# Tuning a minibinder against PTS sugar transporter subunit IIA

The target is PTS sugar transporter subunit IIA from the FCB group.

Target sequence: MVRLSPYLQKGFIRFELETRVDPPEEEDYDPIKHVARVKEALIGEIADLLSATGHVANRNKLFLDLWNREKKASTAVGHGIAIPHIRTRQVKDVLLGFARSTEGYEFAAPDGEKVHFFVVIVGPSFDPDMYLKIYKAVAEMFRYDGVREKLADTWTEGEIYRLFDGK

Starting binder sequence: MDSDYIERIIEKLAEFFGLTDDEIKQFRKLMKRFDDDDDDDREDLYSILAHLVIVIWLNRAPR

Folding the sequences together gives this model.
Amino acid sequence: MVRLSPYLQKGFIRFELETRVDPPEEEDYDPIKHVARVKEALIGEIADLLSATGHVANRNKLFLDLWNREKKASTAVGHGIAIPHIRTRQVKDVLLGFARSTEGYEFAAPDGEKVHFFVVIVGPSFDPDMYLKIYKAVAEMFRYDGVREKLADTWTEGEIYRLFDGK
Amino acid sequence: MDSDYIERIIEKLAEFFGLTDDEIKQFRKLMKRFDDDDDDDREDLYSILAHLVIVIWLNRAPR
Repeated sequence: MVRLSPYLQKGFIRFELETRVDPPEEEDYDPIKHVARVKEALIGEIADLLSATGHVANRNKLFLDLWNREKKASTAVGHGIAIPHIRTRQVKDVLLGFARSTEGYEFAAPDGEKVHFFVVIVGPSFDPDMYLKIYKAVAEMFRYDGVREKLADTWTEGEIYRLFDGK
Repeated sequence: MDSDYIERIIEKLAEFFGLTDDEIKQFRKLMKRFDDDDDDDREDLYSILAHLVIVIWLNRAPR
């Protein structure tokens, strides 16, 4: 199994996402546009968090790469989880980010549920097999009993790293 | 997009994730929604296909 914590140590941990997008007044409400505004704002916060690591060449190009991918098909996978991801020239190494939201966000998930956990995968162009191994390892972490509950309840980076490594 | 290329990607992902025949059928149905030809799309297509496989794989019954 690929150990994920080295990639997360280069990345970020956000224990509570800050993005807030108020819905418009009821007369002007368009749920499709509102979800898109929420998703765009969240991708913006994610791009800022990634850029703050010092490993991103151009924040705005990274934002566009992530947002253009998200617009083509939601990166939500269900069960309260989204995995925003892209390969981009803006980084030289794989970066992982972990972020959560207690309230959750509308993110066009395939099961219709709000998303509470975001695991972000950004890497340079490299062998697709290695990218798949990382992606699969992230998904496998969420299949272990109790992992979502542990990710929701901790405020300790050390516990996040343990969970990303399989305990 | 070359359909042989798409089929090679599907076969690789199905083998890597150990998809059943029924899961591969579900995967192919989801693929039809995203089978637009776009020259920038080899990395985007790979990402979309990997995402679809992950959705299928996460919804499996536990062992």

All structures and binding outcomes here are computational estimates, and none has been measured.

## Helix 1 and its partners in helix 3

The first candidate changes binder Phe16, in helix 1, to Val. Phe16 has no contacts to assign, since the starting binder cannot be placed reliably on the target. Here is the call for this mutation: predicted binding is up. The backbone of Val16 hydrogen-bonds to target Lys136, and the smaller side chain may let the helix settle against the surface. This becomes the parent sequence, which each candidate builds on and is compared with until another replaces it.

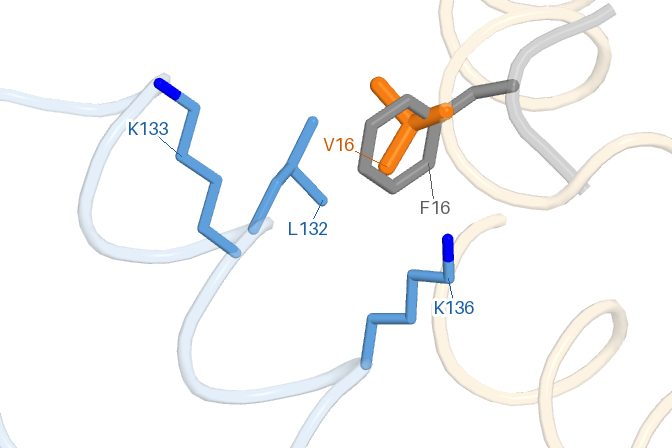
Phe16 to Val near target Leu132, Lys133 and Lys136, with the old side chain gray, the new one orange and target residues blue. Dashes in these pictures mark polar contacts in a single prediction; only those that persist from model to model count as bonds in the text.

The next candidate combines Phe17 to Tyr in helix 1 with Ala50 to Lys and Asn59 to Ser in helix 3. The old residues meet target Lys136, Tyr135 and His79, respectively, the last through a hydrogen bond. The effect on predicted binding is strongly detrimental. No dependable pose remains. Crowding a charged Lys against the Tyr135 ring could be costly, but any of the three mutations may be responsible.

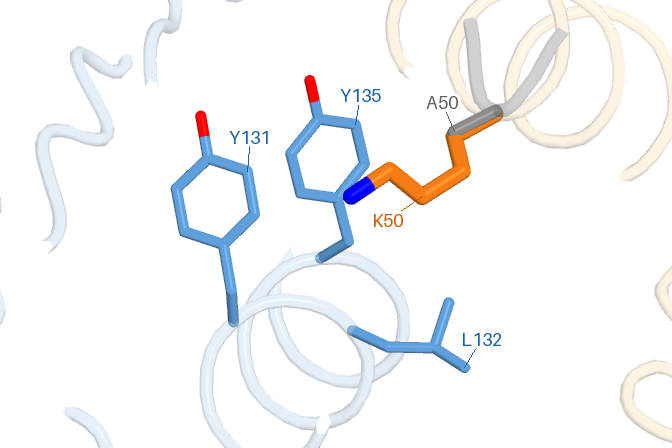
Ala50 to Lys, with target Tyr131, Leu132 and Tyr135.

Now Leu13 goes to Ala, Leu58 to Gln and Arg63 to Gln. Leu13 rests on target Leu132, Leu58 lies against target Val77, Ala139 and Arg143, and the terminal Arg63 touches that same arginine despite their like charges. The binder bearing these mutations is predicted to underperform the parent sequence. Its placement becomes uncertain, perhaps because giving up two leucines costs more than easing the repulsion gains.

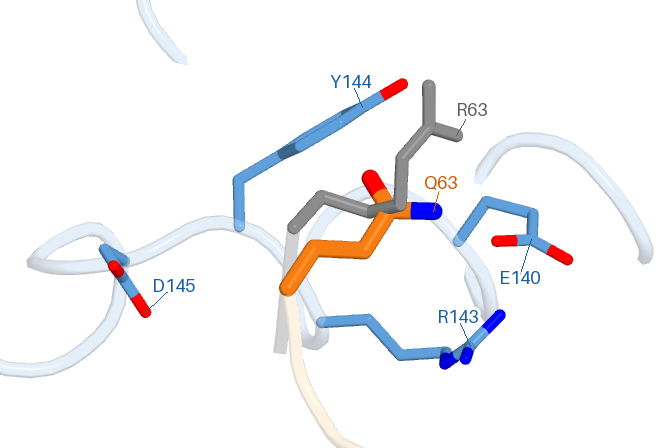
Arg63 to Gln, with target Glu140, Arg143, Tyr144 and Asp145.

## Along helix 3

Two helix 3 mutations follow, Ile48 to Ser and Arg60 to Pro. Ile48 covers target Ala73, while Arg60 sits near the like charge of target Arg143. The call for this pair is that predicted binding is down. Again the binder finds no reliable position. Ser offers little nonpolar surface and Pro can disrupt a helix, so either could explain the loss.

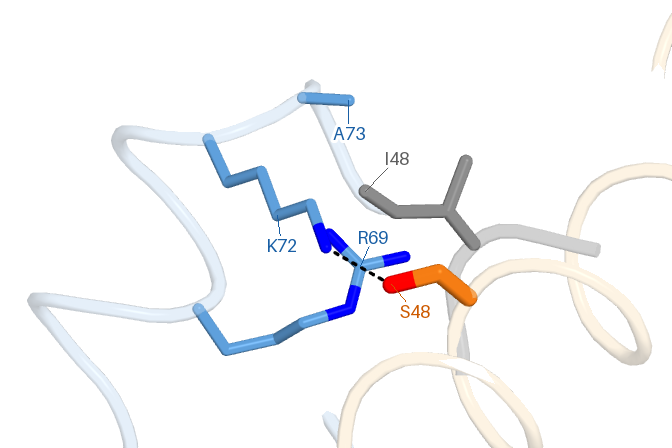
Ile48 to Ser, with target Arg69, Lys72 and Ala73.

His51 to Thr alters the middle of helix 3, where the histidine hydrogen-bonds to the backbone of target Ser74 and Ala76 and leans on target Thr75 and Val77. The effect on modelled binding is neutral. Thr51 keeps the Thr75 contact and hydrogen-bonds to target Arg69 and Tyr135 instead, apparently an even trade. The parent sequence stays.

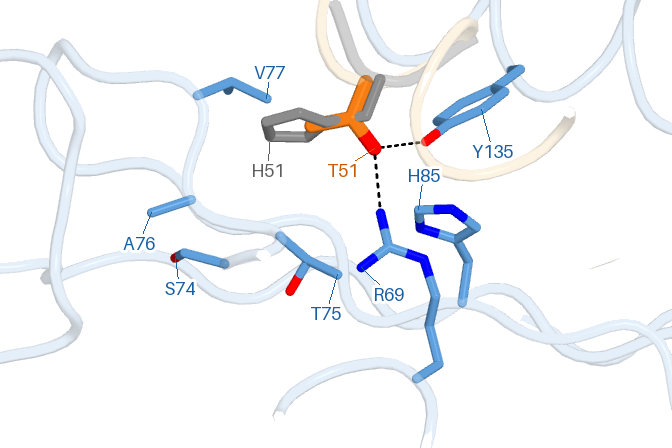
His51 to Thr, with target Arg69, Ser74 through Val77, His85 and Tyr135.

His51 to Thr returns alongside Asp22 to Ser and Trp57 to Tyr. His51 has the contacts just described, Asp22 in helix 2 has no lasting ones, and Trp57 spreads over target Lys136, Ala139, Glu140 and Arg143. This binder is expected to outperform the parent sequence, and it takes over that role. Thr51 bonds as in the previous candidate and Ser22 stays off the interface. Tyr57 leaves Lys136 but keeps the other contacts and adds a hydrogen bond to Glu140. Since Thr51 alone is neutral, the gain probably needs at least one of its companions.

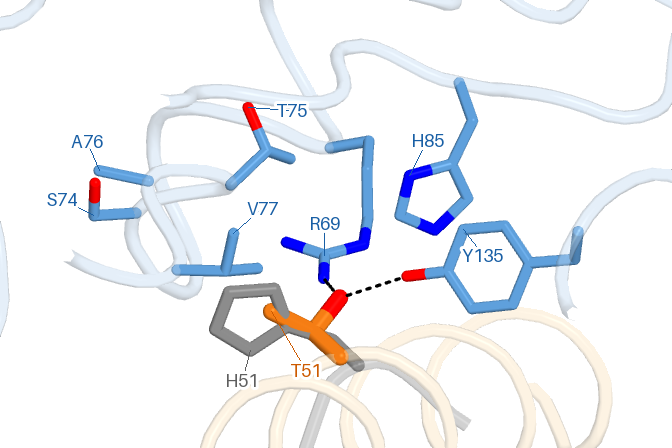
His51 to Thr in the triple mutant, with target Arg69, Ser74 through Val77, His85 and Tyr135.

## The flanking contacts and the Arg143 patch

Phe17 to Asn is paired with Asp38 to Glu. Phe17 lies against target Lys136, and Asp38, in a binder loop, only grazes target Lys72. The call here is that predicted binding is sharply down. The model no longer settles on a pose. A small polar Asn would poorly replace a ring against the lysine's hydrocarbon stem, though Glu38 may contribute too.

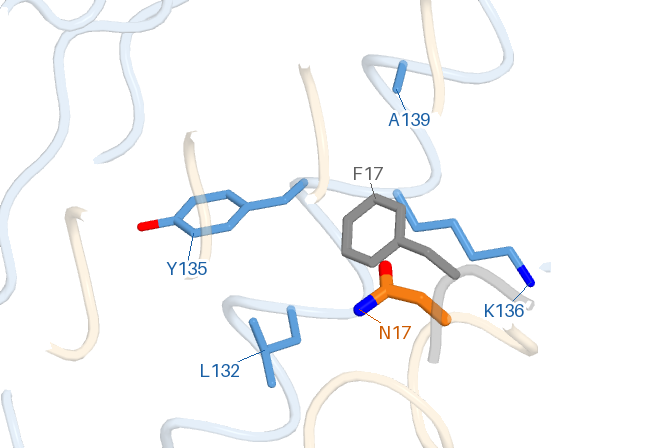
Phe17 to Asn, with target Leu132, Tyr135, Lys136 and Ala139.

Asn59 to Tyr replaces the helix 3 residue that hydrogen-bonds to target His79. Its effect on predicted binding is detrimental. Tyr59 makes no lasting target contact, which suggests that the short amide has a reach and geometry the ring cannot reproduce.

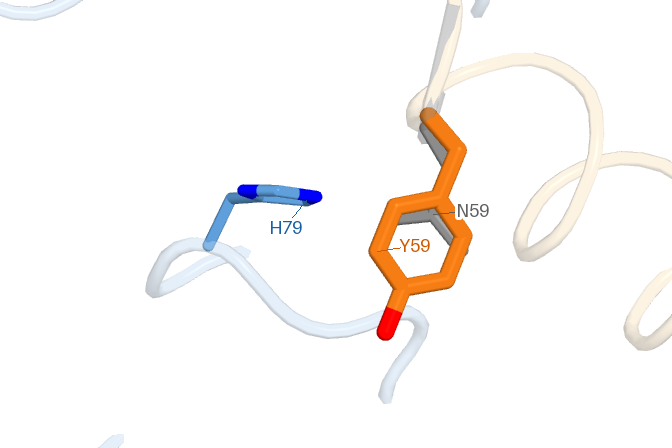
Asn59 to Tyr, with target His79.

Tyr57 to Gln removes the ring that covers target Ala139, Glu140 and Arg143 and hydrogen-bonds to Glu140. The binder bearing Gln57 is computed to underperform the parent sequence. Gln only brushes those residues, and farther away binder Glu43 loses its salt bridge to target Arg87. The patch seems to prefer a broad aromatic face, which both Trp and Tyr supply.

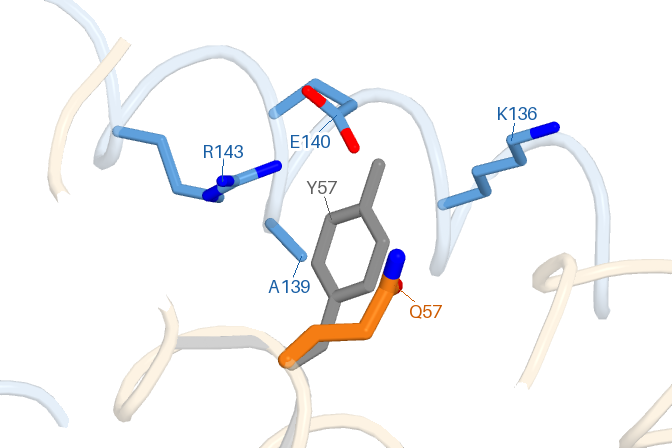
Tyr57 to Gln, with target Lys136, Ala139, Glu140 and Arg143.

The next candidate carries Phe17 to Ile, Phe34 to Met, Asp38 to Glu and Leu58 to Met. In that order, the old residues contact target Lys136, rest on Ala73, skim Lys72, and fit against Val77, His79 and Ala139. The call for the set is that predicted binding is far down. Ile17 still meets Lys136 and Met58 extends to target Arg143, but Met34 and Glu38 hold no contact. Binder Lys12, Val16 and Ile54 also lose packing. Every candidate replacing Phe17 has fared badly, although always with other mutations present.

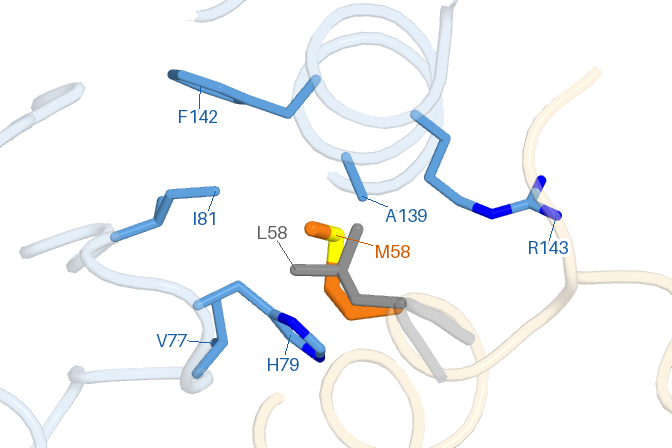
Leu58 to Met, with target Val77, His79, Ile81, Ala139, Phe142 and Arg143.

Ile54 to Leu, Tyr57 to Arg and Arg63 to Lys come together. Ile54 nestles among target Val77, Ile83, Tyr135 and Ala139, and Tyr57 covers the patch around target Arg143. Arg63 now forms a salt bridge with target Glu140 and backbone hydrogen bonds with target Arg143 and Asp145. The predicted effect on binding is severely detrimental. No trustworthy pose emerges. Arg57 removes the ring and brings positive charge toward Arg143, a plausible cause, though Leu54 or Lys63 could also disturb the fit.

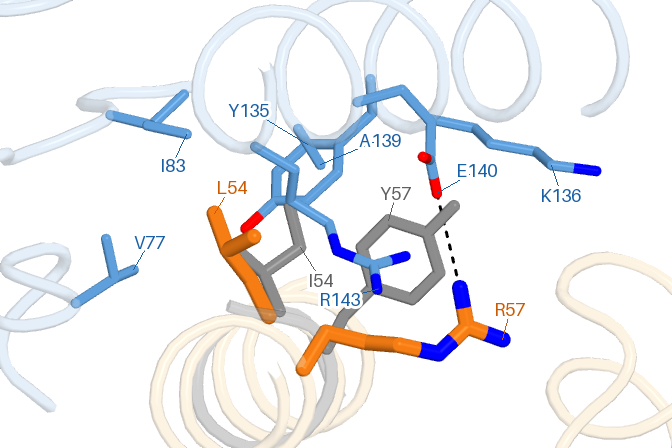
Ile54 to Leu and Tyr57 to Arg, with target Val77, Ile83, Tyr135, Ala139, Glu140 and Arg143.

## The Tyr135 patch and the binder's loops

Thr20 to Ser changes a loop residue with no stable target contact, while Ala50 to Ile enlarges the side chain facing target Tyr135. The binder bearing both is predicted to outperform the parent sequence and replaces it. Ser20 remains free and Ile50 lies against Tyr135. Binder Ser47 gains backbone hydrogen bonds to target Arg69 and His85, while binder Thr51 and Tyr57 lose theirs, from the side chains, to target Tyr135 and Glu140. Extra nonpolar bulk plausibly suits the ring, though Ile50 is not tested alone.

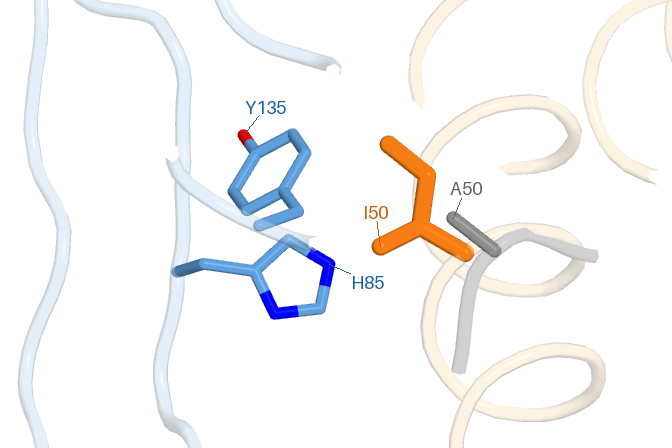
Ala50 to Ile, with target His85 and Tyr135.

Next come Arg33 to Pro, Asp40 to Leu, Ile56 to Val and Pro62 to Ile. Arg33 and Ile56 do not engage the target, and the loop residues Asp40 and Pro62 lightly touch target Lys72 and Arg143, respectively. The call is that predicted binding is up, and all four are carried forward. Pro33 and Val56 make no lasting contact, but Leu40 settles against Lys72 and Ile62 against target His79. These nonpolar contacts at either end of helix 3 are the likeliest source of the gain.

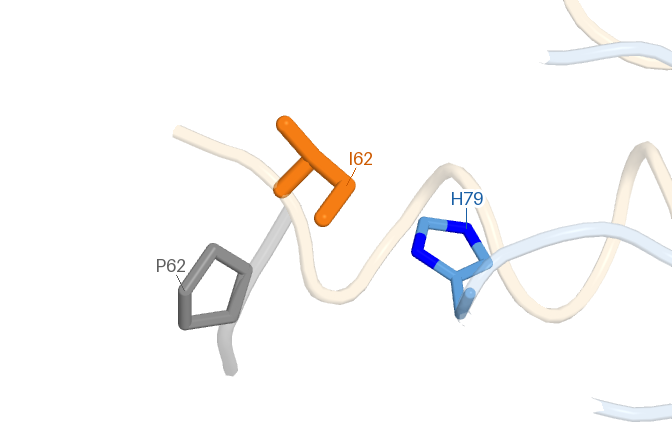
Pro62 to Ile beside target His79, with the old binder laid onto the new pose.

Ile9 to Val and Lys29 to Arg, both at positions without steady contacts, accompany Arg60 to Ser. Arg60 presses against target Arg143, positive charge beside positive charge. The effect on computed binding is favorable, making this the parent sequence. Val9 and Arg29 stay clear of the target, and Ser60 just skims Arg143. Relief of repulsion is a reasonable inference. The earlier Pro60 also removed the charge, but may have distorted the helix and came with Ser48.

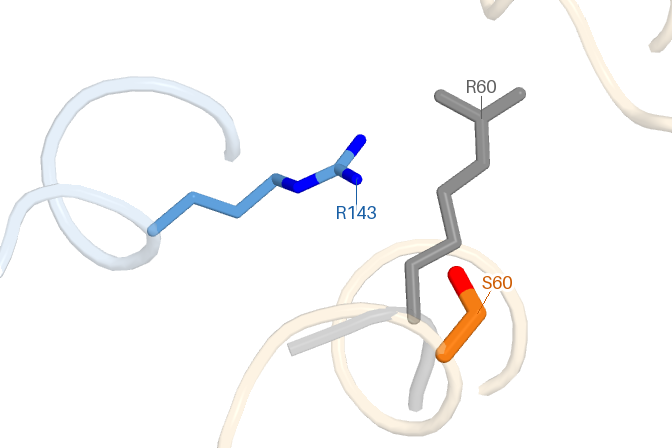
Arg60 to Ser, with target Arg143.

## Around Pro110 and Lys72

Leu13 to Val, Leu45 to Met and Val55 to Ile are all conservative. Leu13 now only grazes target Leu132, Leu45 has no regular partner, and Val55 sits against target Val77 and Pro110. This binder is predicted to perform like the parent sequence, which stays. Each new residue behaves much like the old one, suggesting some tolerance for similar nonpolar side chains.

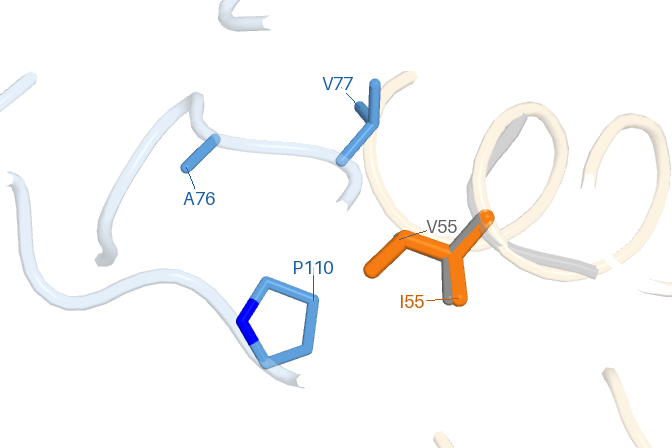
Val55 to Ile, with target Ala76, Val77 and Pro110.

Val55 to Ile is tried again with Lys12 to Pro, Glu43 to Ala and Ile50 to Leu. Lys12 and Glu43 form salt bridges with target Asp129 and Arg87, respectively. Ile50 touches target His85 and Tyr135, and Val55 target Val77 and Pro110. The call is that predicted binding is down. Pro12 and Ala43 make no stable contact, Leu50 keeps Tyr135 but leaves His85, and Ile55 keeps its partners. Binder Tyr46 also lets go of target Pro128 and Asp129. The lost salt bridges are likely culprits, as is a proline within helix 1.

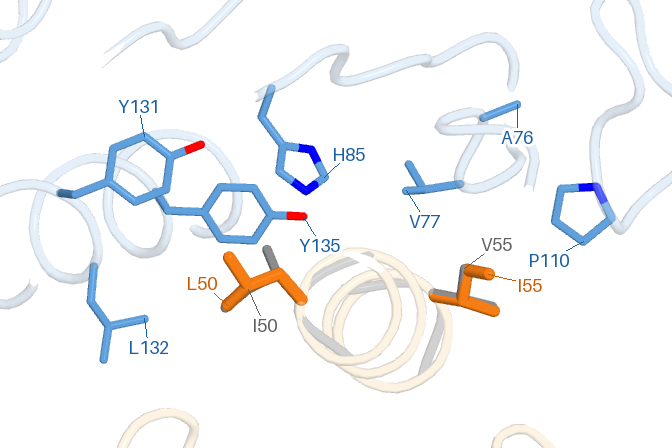
Ile50 to Leu and Val55 to Ile, with target Val77, His85, Pro110 and Tyr135.

Leu40 to Arg changes the loop residue resting on target Lys72. The effect on predicted binding is detrimental. Arg40 holds no target contact, and binder Tyr46 again loses target Pro128 and Asp129. Leu can lie along the lysine's hydrocarbon stem, whereas Arg is probably repelled by its charged tip.

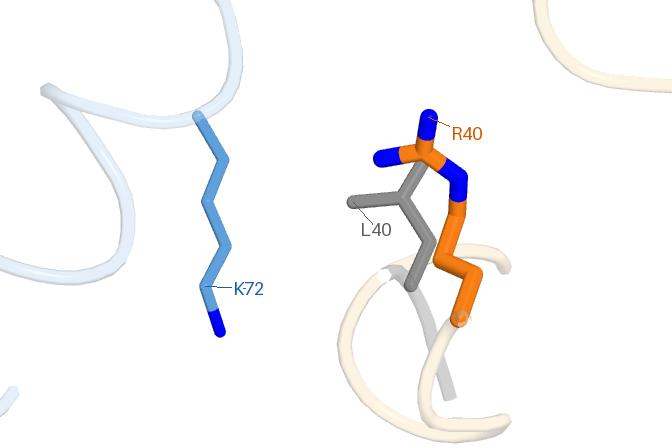
Leu40 to Arg, with target Lys72.

## What the target wants

The best design is the parent sequence established by Ile9 to Val, Lys29 to Arg and Arg60 to Ser. It has a confidently modelled interface and is predicted to bind far better than the start.

Final binder sequence: MDSDYIERVIEKLAEVFGLSDSEIKQFRRLMKPFDDDDDLDREDLYSILITLVIVVYLNSAIR

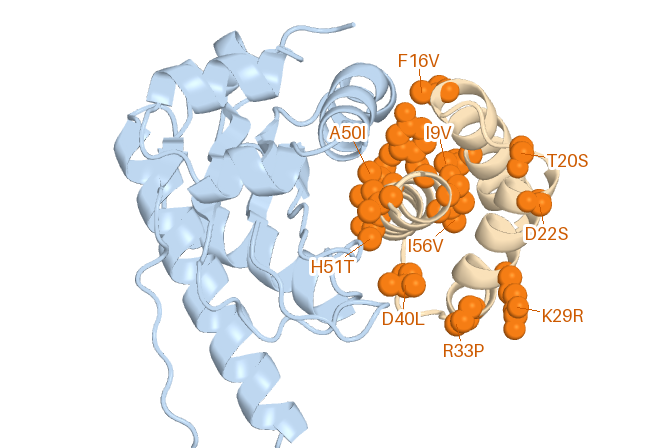
The final complex, with the target pale blue, the binder pale orange and side chains that differ from the start as orange spheres.

The predictions favor an interface carried by helix 3, with nonpolar side chains at binder positions 48, 50, 54, 55 and 58 facing target Ala73, Val77, Ile83, Pro110, Tyr135 and Ala139. Position 57 does best with an aromatic ring over target Ala139, Glu140 and Arg143. Short polar residues fit between these contacts: binder Ser47 and Thr51 bond to target Arg69, though His serves about as well at 51, and binder Asn59 bonds to target His79.

At the edges, the favored binder has Val16 and Phe17 by target Lys136, Phe34 on target Ala73, Leu40 on target Lys72 and Ile62 on target His79. Binder Lys12, Glu43 and Asp44 pair with the opposite charges of target Asp129, Arg87 and Lys72.

The predictions argue against Arg at binder position 40, Gln at 57 and Tyr at 59. Less directly, since these mutations come in groups, they discourage replacing Phe17, making the nonpolar face polar, breaking the salt bridges, placing Arg at 57 or 60, and putting Pro at 12 or 60.